Researcher: The target is a site-specific integrase from Eubacteriales.

Target sequence: MKLKDAIEEWLDELDIEKASKETIRAYTNSLKVFSKYMCDSTKLDNIKAIHIKEFAKFNKERGLKIKTQNGHISIISVLYTYLVDEVIVSKNLGYSVKLVNGNDKKEIEVLPKIKLKH

Starting minibinder: MSRETYKRAFDELLENRLDNSGYDDSEREEIRRIGDKIFEEKGIDANLLIDDVFDIFEKIKKAQ

Co-folded model of the target and the binder:
Amino acid sequence: MKLKDAIEEWLDELDIEKASKETIRAYTNSLKVFSKYMCDSTKLDNIKAIHIKEFAKFNKERGLKIKTQNGHISIISVLYTYLVDEVIVSKNLGYSVKLVNGNDKKEIEVLPKIKLKH
Amino acid sequence: MSRETYKRAFDELLENRLDNSGYDDSEREEIRRIGDKIFEEKGIDANLLIDDVFDIFEKIKKAQ
């Protein structure tokens, strides 16, 4: 089963279960980032704890706020709770990453580099 | 997935944050009570609100 298909199945389930539009949007946006990071064709069987740890590191290194970093990992954990509940996978890989207890640090937003085309 | 399964997911996320947090047992119990109230009110939408549980606790603690 591909990761992309598993995500779509769970998001459809959330809609049936009447999760708020805000929840569905947040989960969709977050899981789109994860799916792109892993590649569209990735199968669930090929995803290991190290990949989740690498994704967490990628989010930290690109300067995401702590709450956003935690949001991505939390959402992956709930996706994997669904996948374990459906007996699609045997283990919740989201638990391989510790959520960060952070004070609200002021993080200076890094302005995007302006691309100049000649 | 059932409401009970979403509650387990919520509690696991909360415990993940509490692990190595430095909160004492009394503080952890109050945080869990706040979490239970948030899940009771928000249901399956509560899993995005883990940080809010901690923010609420810290506000209450600071007001004391």

Modeller: All structures and binding outcomes here are computed predictions, and none has been measured.

Researcher: The first candidate carries Glu12Met, in the binder's first helix. How does it compare with the starting design, our template?

Modeller: Predicted binding is about the same. Glutamate and methionine both lie against the target's Tyr95, which suggests that this contact does not need the negative charge. The template stays.

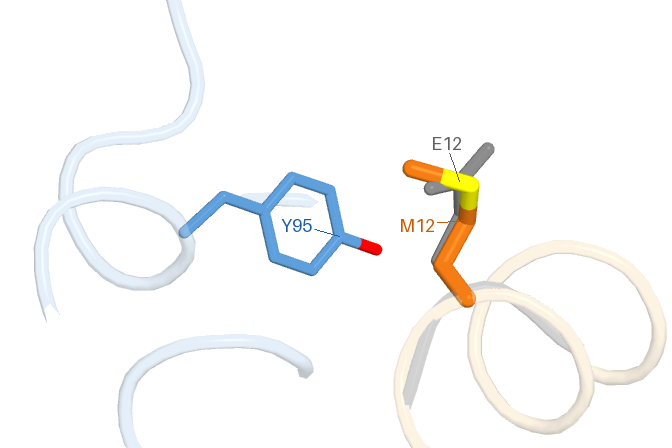
Glu12Met beside target Tyr95, with the old side chain gray, the new one orange and target residues blue. Throughout, dashed lines are the polar contacts of just the one model drawn; some don't hold up in repeat predictions, and the text doesn't count them.

Researcher: What about Ala9Leu, in the same helix?

Modeller: That is expected to hurt. Alanine rests on the target's Thr81, whereas leucine reaches Ser77, Val78 and Tyr95. Binder Asp51 and Asp52 gain polar contacts, but binder Tyr6 loses touch with target Leu14 and Val78, and binder Met1 loses its backbone hydrogen bond to target Glu13. The extra bulk may shift the helix, so alanine stays.

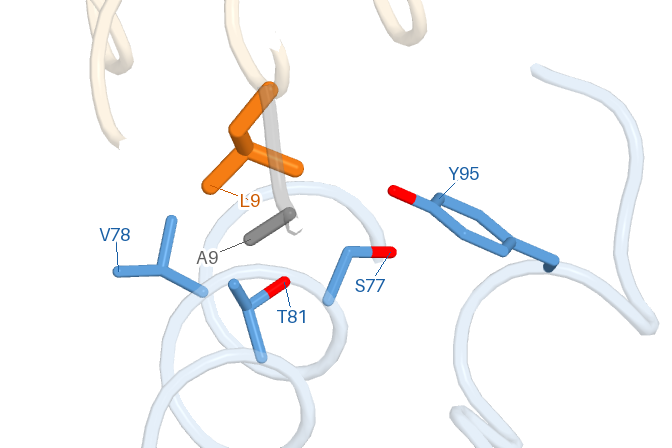
Ala9Leu with target Ser77, Val78, Thr81 and Tyr95.

Researcher: And Ile44Tyr, in the loop before the binder's third helix?

Modeller: This candidate is predicted to bind worse. Tyrosine meets the same target residues as isoleucine, Glu17 and Ala19, while binder Tyr6 no longer nestles against Glu17. The ring finds no new partner and may disturb its neighbour.

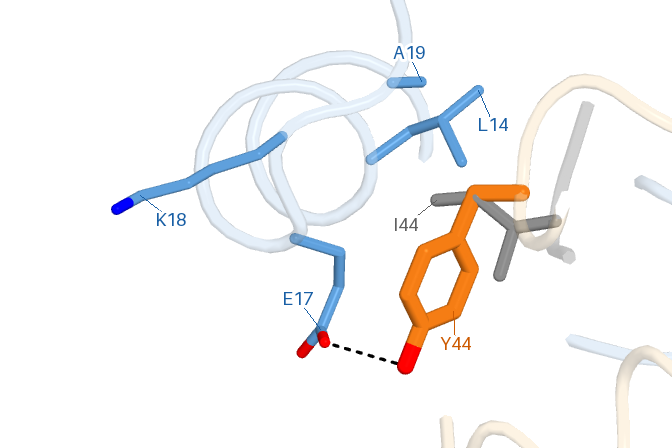
Ile44Tyr with target Leu14, Glu17, Lys18 and Ala19.

Researcher: What does Asn47Tyr do, in the third helix itself?

Modeller: Predicted binding is much weaker. Both side chains touch the target's Val78, so the contacts alone don't explain the drop. One possibility is that the space is too tight for an aromatic ring.

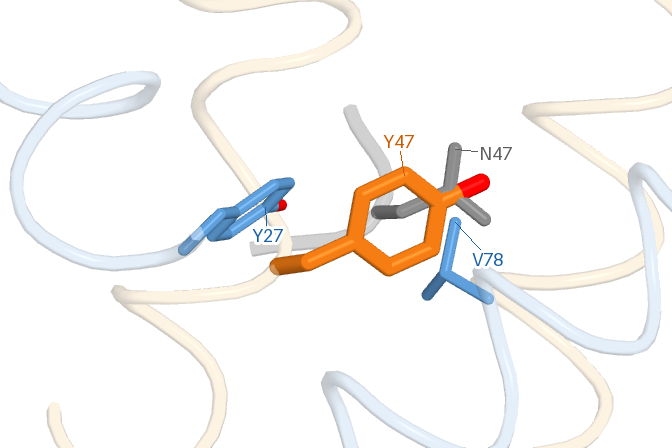
Asn47Tyr with target Tyr27 and Val78.

Researcher: How does Ala9Gly fare?

Modeller: It is expected to be a weaker binder. Without alanine's methyl group, the position only grazes the target's Thr81 and Tyr95, and binder Tyr6 loses target Val78. Glycine also tends to destabilize helices. With leucine unfavorable too, alanine seems about the size this spot takes.

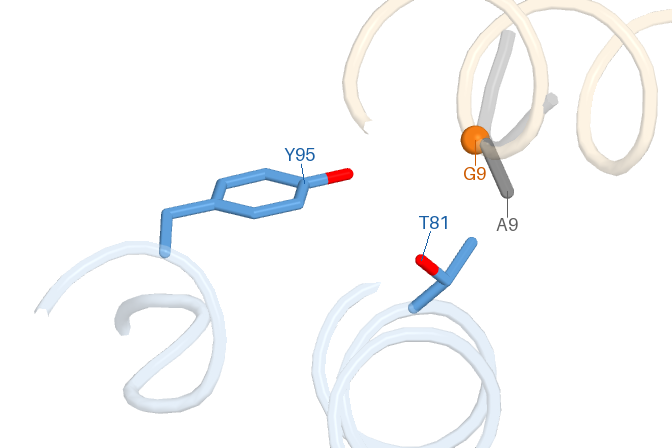
Ala9Gly with target Thr81 and Tyr95.

Researcher: And Asn47Arg?

Modeller: It is expected to hurt a great deal. Arginine leaves the target's Val78, lies along Tyr27 and Ile75, and hydrogen-bonds to Ser74. Those new contacts evidently don't compensate. Tyrosine and arginine differ in chemistry but are both large, so limited room is a plausible shared cause. Asparagine stays.

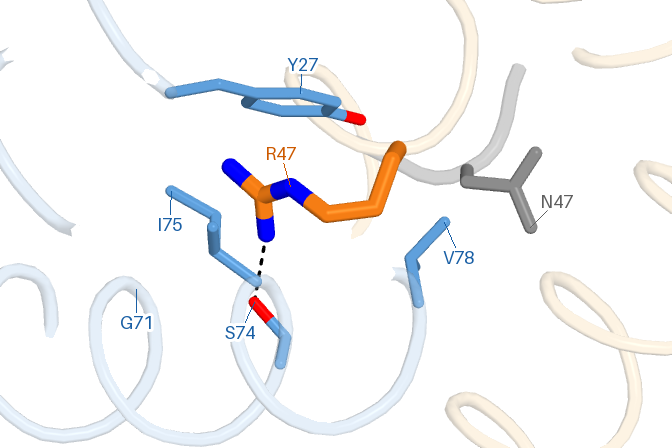
Asn47Arg with target Tyr27, Gly71, Ser74, Ile75 and Val78.

Researcher: What happens next door with Leu48Met?

Modeller: Predicted binding hardly moves. Methionine keeps leucine's contacts with the target's Thr23 and Tyr27 and trades Ile75 for Ala26. This patch appears to accept either medium-sized hydrophobic side chain, and the template keeps leucine.

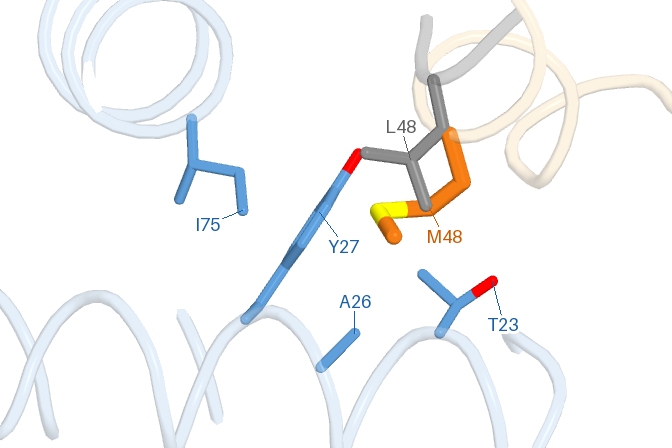
Leu48Met with target Thr23, Ala26, Tyr27 and Ile75.

Researcher: Back in the first helix, what about Arg17Ala?

Modeller: No real change in binding is predicted. Alanine still touches the target's Leu99 but cannot make arginine's hydrogen bond to the Val100 backbone. Elsewhere, binder Asp51 and Phe54 pick up target Asn70 and Asn101, while binder Asn16 loses some contact with Leu99 and binder Lys61 comes near the like-charged target Lys105. Arginine's bond looks dispensable, though the swap is not adopted.

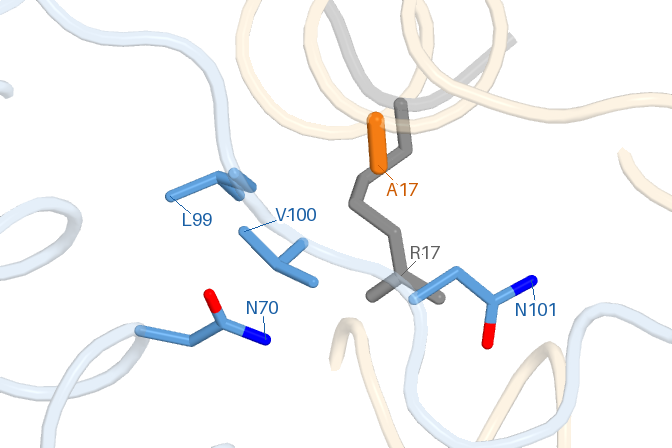
Arg17Ala with target Asn70, Leu99, Val100 and Asn101.

Researcher: And its neighbour, with Asn16Leu?

Modeller: This one is predicted to bind about as well as the template. Asparagine hydrogen-bonds to the backbone of the target's Val97 and Leu99 and touches Lys98 and Leu99. Leucine gives all that up and leans on Tyr95, and binder Met1 loses its bond to target Glu13. The new hydrophobic contact may offset the losses. Asparagine stays.

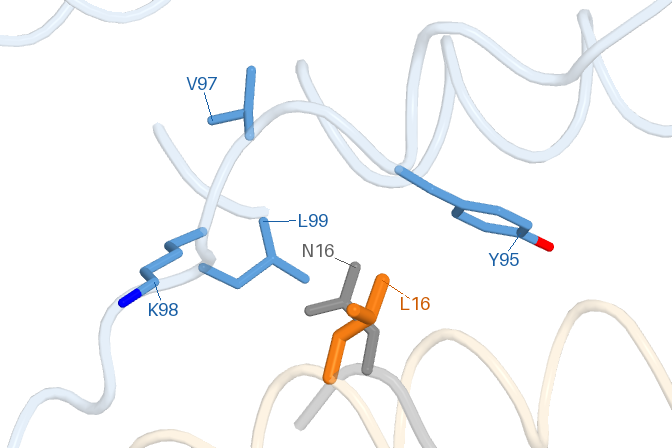
Asn16Leu with target Tyr95, Val97, Lys98 and Leu99.

Researcher: What does Met1Tyr do at the binder's N-terminus?

Modeller: Predicted binding is weaker. Methionine lies across the target's Thr81, Tyr82 and Asp85, with its backbone bonded to Glu13 and Glu17. Tyrosine only touches Glu13 and Tyr82, and binder Tyr6 loses its hold on target Glu17, hydrogen bond included. Binder Thr5 and Arg8 gain polar links to target Asp85, apparently too little in return. The flexible methionine probably fits better than a rigid ring.

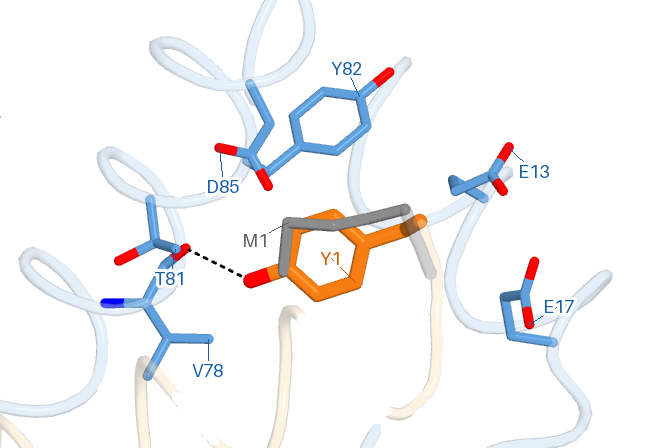
Met1Tyr with target Glu13, Glu17, Val78, Thr81, Tyr82 and Asp85.

Researcher: How about Leu13Asn, in the first helix?

Modeller: That swap is expected to help. Leucine simply rests against the target's Ser74, while asparagine keeps the contact and adds a hydrogen bond to that residue's backbone. Binder Asn47 also gains a bond to target Tyr27, although Met1 loses target Glu13 and Leu48 loses target Ile75. The compact amide may fit beside the serine more comfortably. This candidate becomes the template.

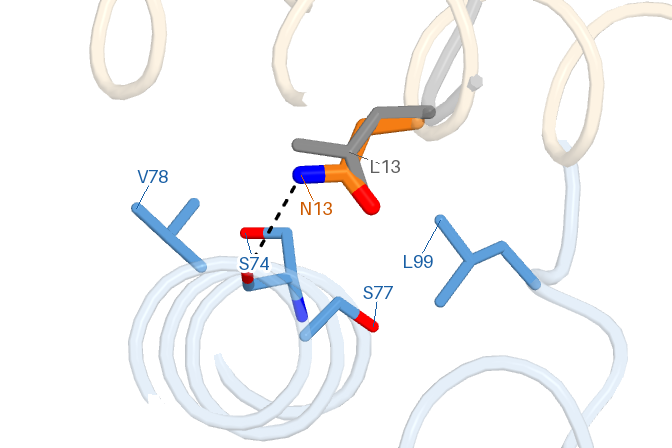
Leu13Asn with target Ser74, Ser77, Val78 and Leu99.

Researcher: And if that position changes again, with Asn13Ile?

Modeller: Predicted binding is level with the new template. Isoleucine loses the backbone hydrogen bond but touches both Ser74 and Ser77 on the target. So the bond is not essential, and asparagine's advantage over leucine may owe as much to shape as to polarity. Asparagine remains.

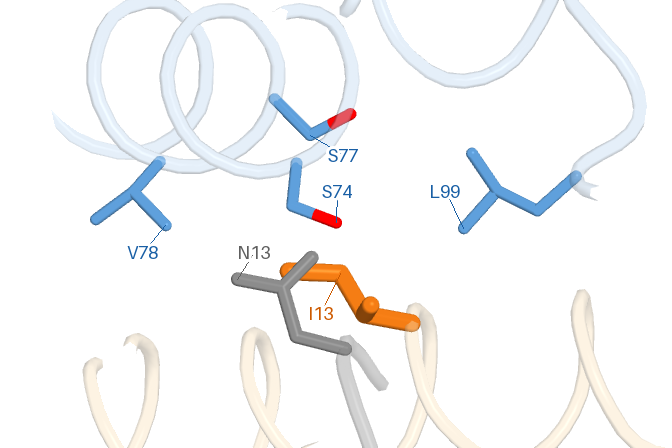
Asn13Ile with target Ser74, Ser77, Val78 and Leu99.

Researcher: What about Arg17Met?

Modeller: It is predicted to bind better. In this template, arginine only touches the target's Leu99, whereas methionine reaches Asn101 as well. Binder Asn20 also settles against target Lys98, and binder Asp51 hydrogen-bonds to target Asn70. An uncharged side chain with some reach may lie more easily along this target loop, which has lysines nearby. The template now carries Leu13Asn + Arg17Met.

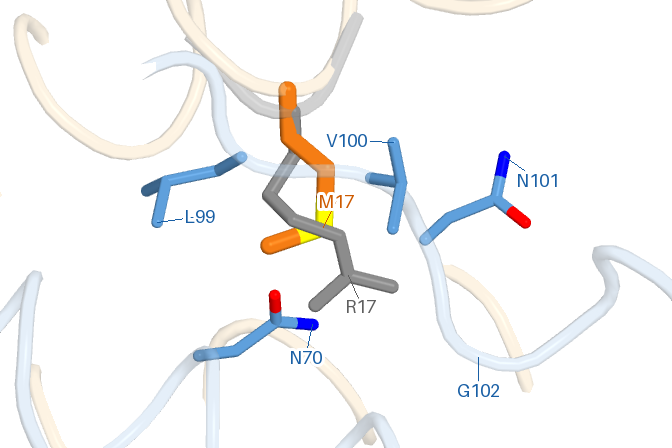
Arg17Met with target Asn70, Leu99, Val100, Asn101 and Gly102.

Researcher: What does Glu12Ala do to that template?

Modeller: It is expected neither to help nor to hurt. Even alanine maintains the contact with the target's Tyr95. Together with the methionine result, this suggests that length and charge matter little here. Glutamate is retained.

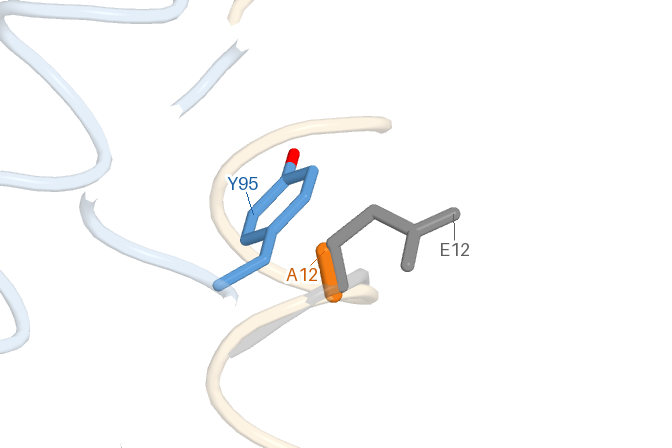
Glu12Ala with target Tyr95.

Researcher: How does Asn47Tyr fare in this background?

Modeller: It is again expected to be a far weaker binder. Asparagine here hydrogen-bonds to the target's Ser74 and touches Val78. Tyrosine keeps Val78 and adds Tyr27, but loses the bond. Binder Asn13 switches its own bond from the Ser74 backbone to target Ser77, and binder Ala9 loses Val78, while Leu48 gains target Glu22. That rearrangement is consistent with crowding.

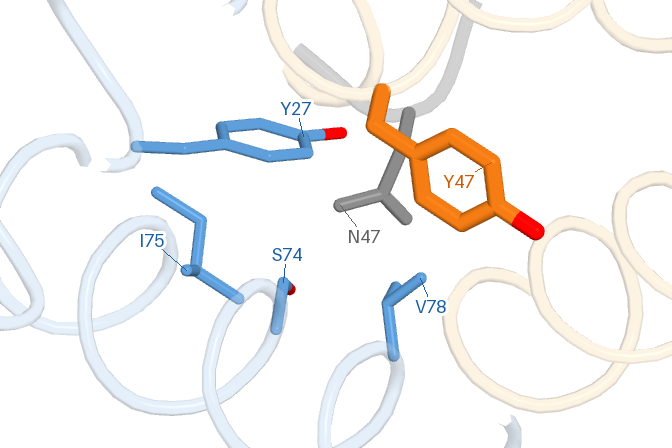
Asn47Tyr with target Tyr27, Ser74, Ile75 and Val78.

Researcher: And Asn16Leu on the current template?

Modeller: This time predicted binding is weaker. Leucine touches the target's Tyr95 and Leu99 but cannot replace asparagine's hydrogen bonds to the Val97 and Leu99 backbone, and binder Ala9 loses target Val78. The same bonds were lost earlier with no clear cost, so their value seems to depend on the surrounding binder residues. Asparagine is kept.

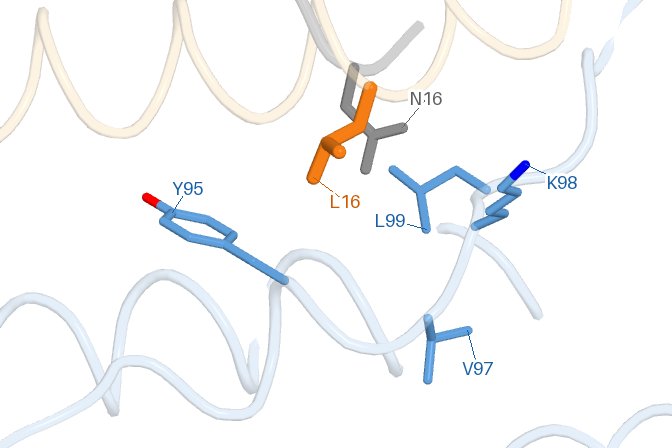
Asn16Leu with target Tyr95, Val97, Lys98 and Leu99.

Researcher: What about Asp45Trp, at the start of the third helix?

Modeller: The candidate is predicted to bind much worse. Aspartate hydrogen-bonds to the target's Ser20, through both backbone and side chain, and to Thr23. These lie where a target helix begins, a setting that generally suits a carboxylate. Tryptophan lies against Glu22, Thr23 and Ala26 without those bonds. Binder Tyr6 and Ile44 lose close contact with target Glu17, and Leu48 with Thr23. New contacts from binder Met1, Tyr6 and Ile44 apparently cannot replace that polar anchor.

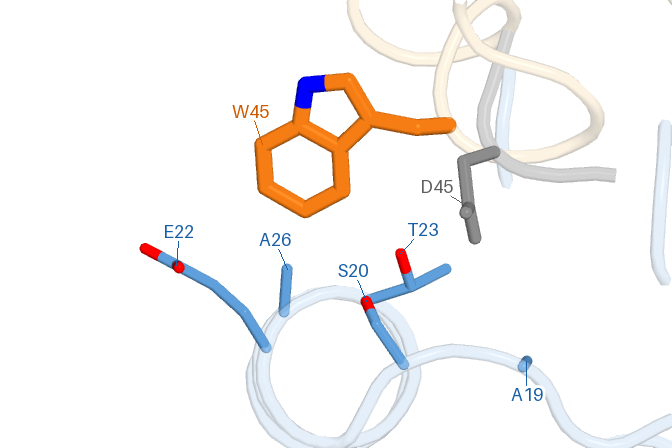
Asp45Trp with target Ala19, Ser20, Glu22, Thr23 and Ala26.

Researcher: And Met17Ile?

Modeller: Predicted binding is essentially unchanged. Isoleucine touches the target's Leu99 and Asn101 just as methionine does, so either hydrophobic side chain seems to serve. Methionine stays.

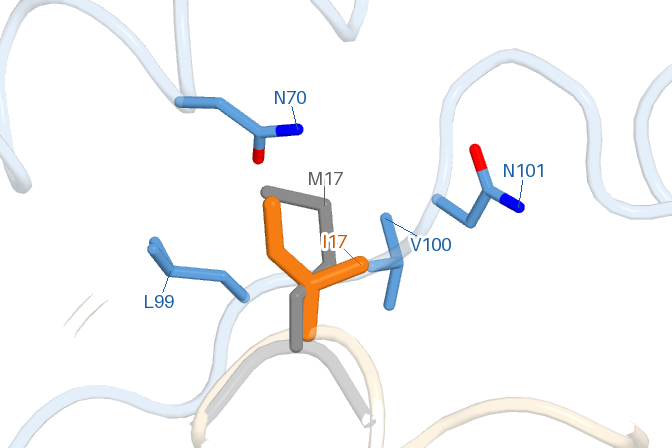
Met17Ile with target Asn70, Leu99, Val100 and Asn101.

Researcher: Which design comes out best overall?

Modeller: The one with Leu13Asn + Arg17Met. It is predicted to bind far better than the starting design, and its modelled interface is a confident one.

Final sequence: MSRETYKRAFDENLENMLDNSGYDDSEREEIRRIGDKIFEEKGIDANLLIDDVFDIFEKIKKAQ

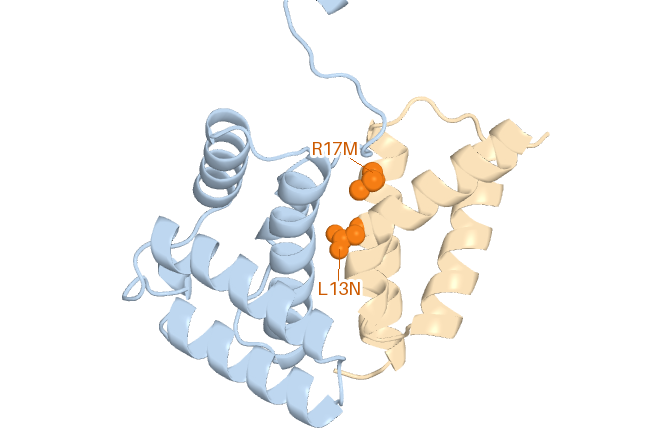
The final complex, with the target pale blue, the binder pale orange and the side chains that differ from the start as orange spheres.

Researcher: So what does this target want from a binder?

Modeller: The predictions favor compact polar side chains in the third helix: Asp45 bonded to target Ser20 and Thr23, and Asn47 beside target Ser74 and Val78. Bulky replacements there bring the largest predicted losses. Nearby, they favor isoleucine over tyrosine at binder position 44, and leucine or methionine at 48 against target Thr23 and Tyr27. Binder Asp51 and Asp55 meet target Lys67, though neither is varied.

At the N-terminal end, they favor Met1 across target Thr81, Tyr82 and Asp85, and alanine at position 9, with neither more bulk nor less. Along the first helix, they favor asparagine or isoleucine at 13 against target Ser74, asparagine at 16 to bond with the target loop's backbone, and methionine or isoleucine at 17 against target Leu99 and Asn101. Position 12 is tolerant.

They argue against aromatic rings at binder positions 1, 44, 45 and 47, and against arginine at 47. They also suggest leaving binder Tyr6 undisturbed against target Leu14, Glu17 and Val78, since several candidates with weaker predicted binding lose part of that fit.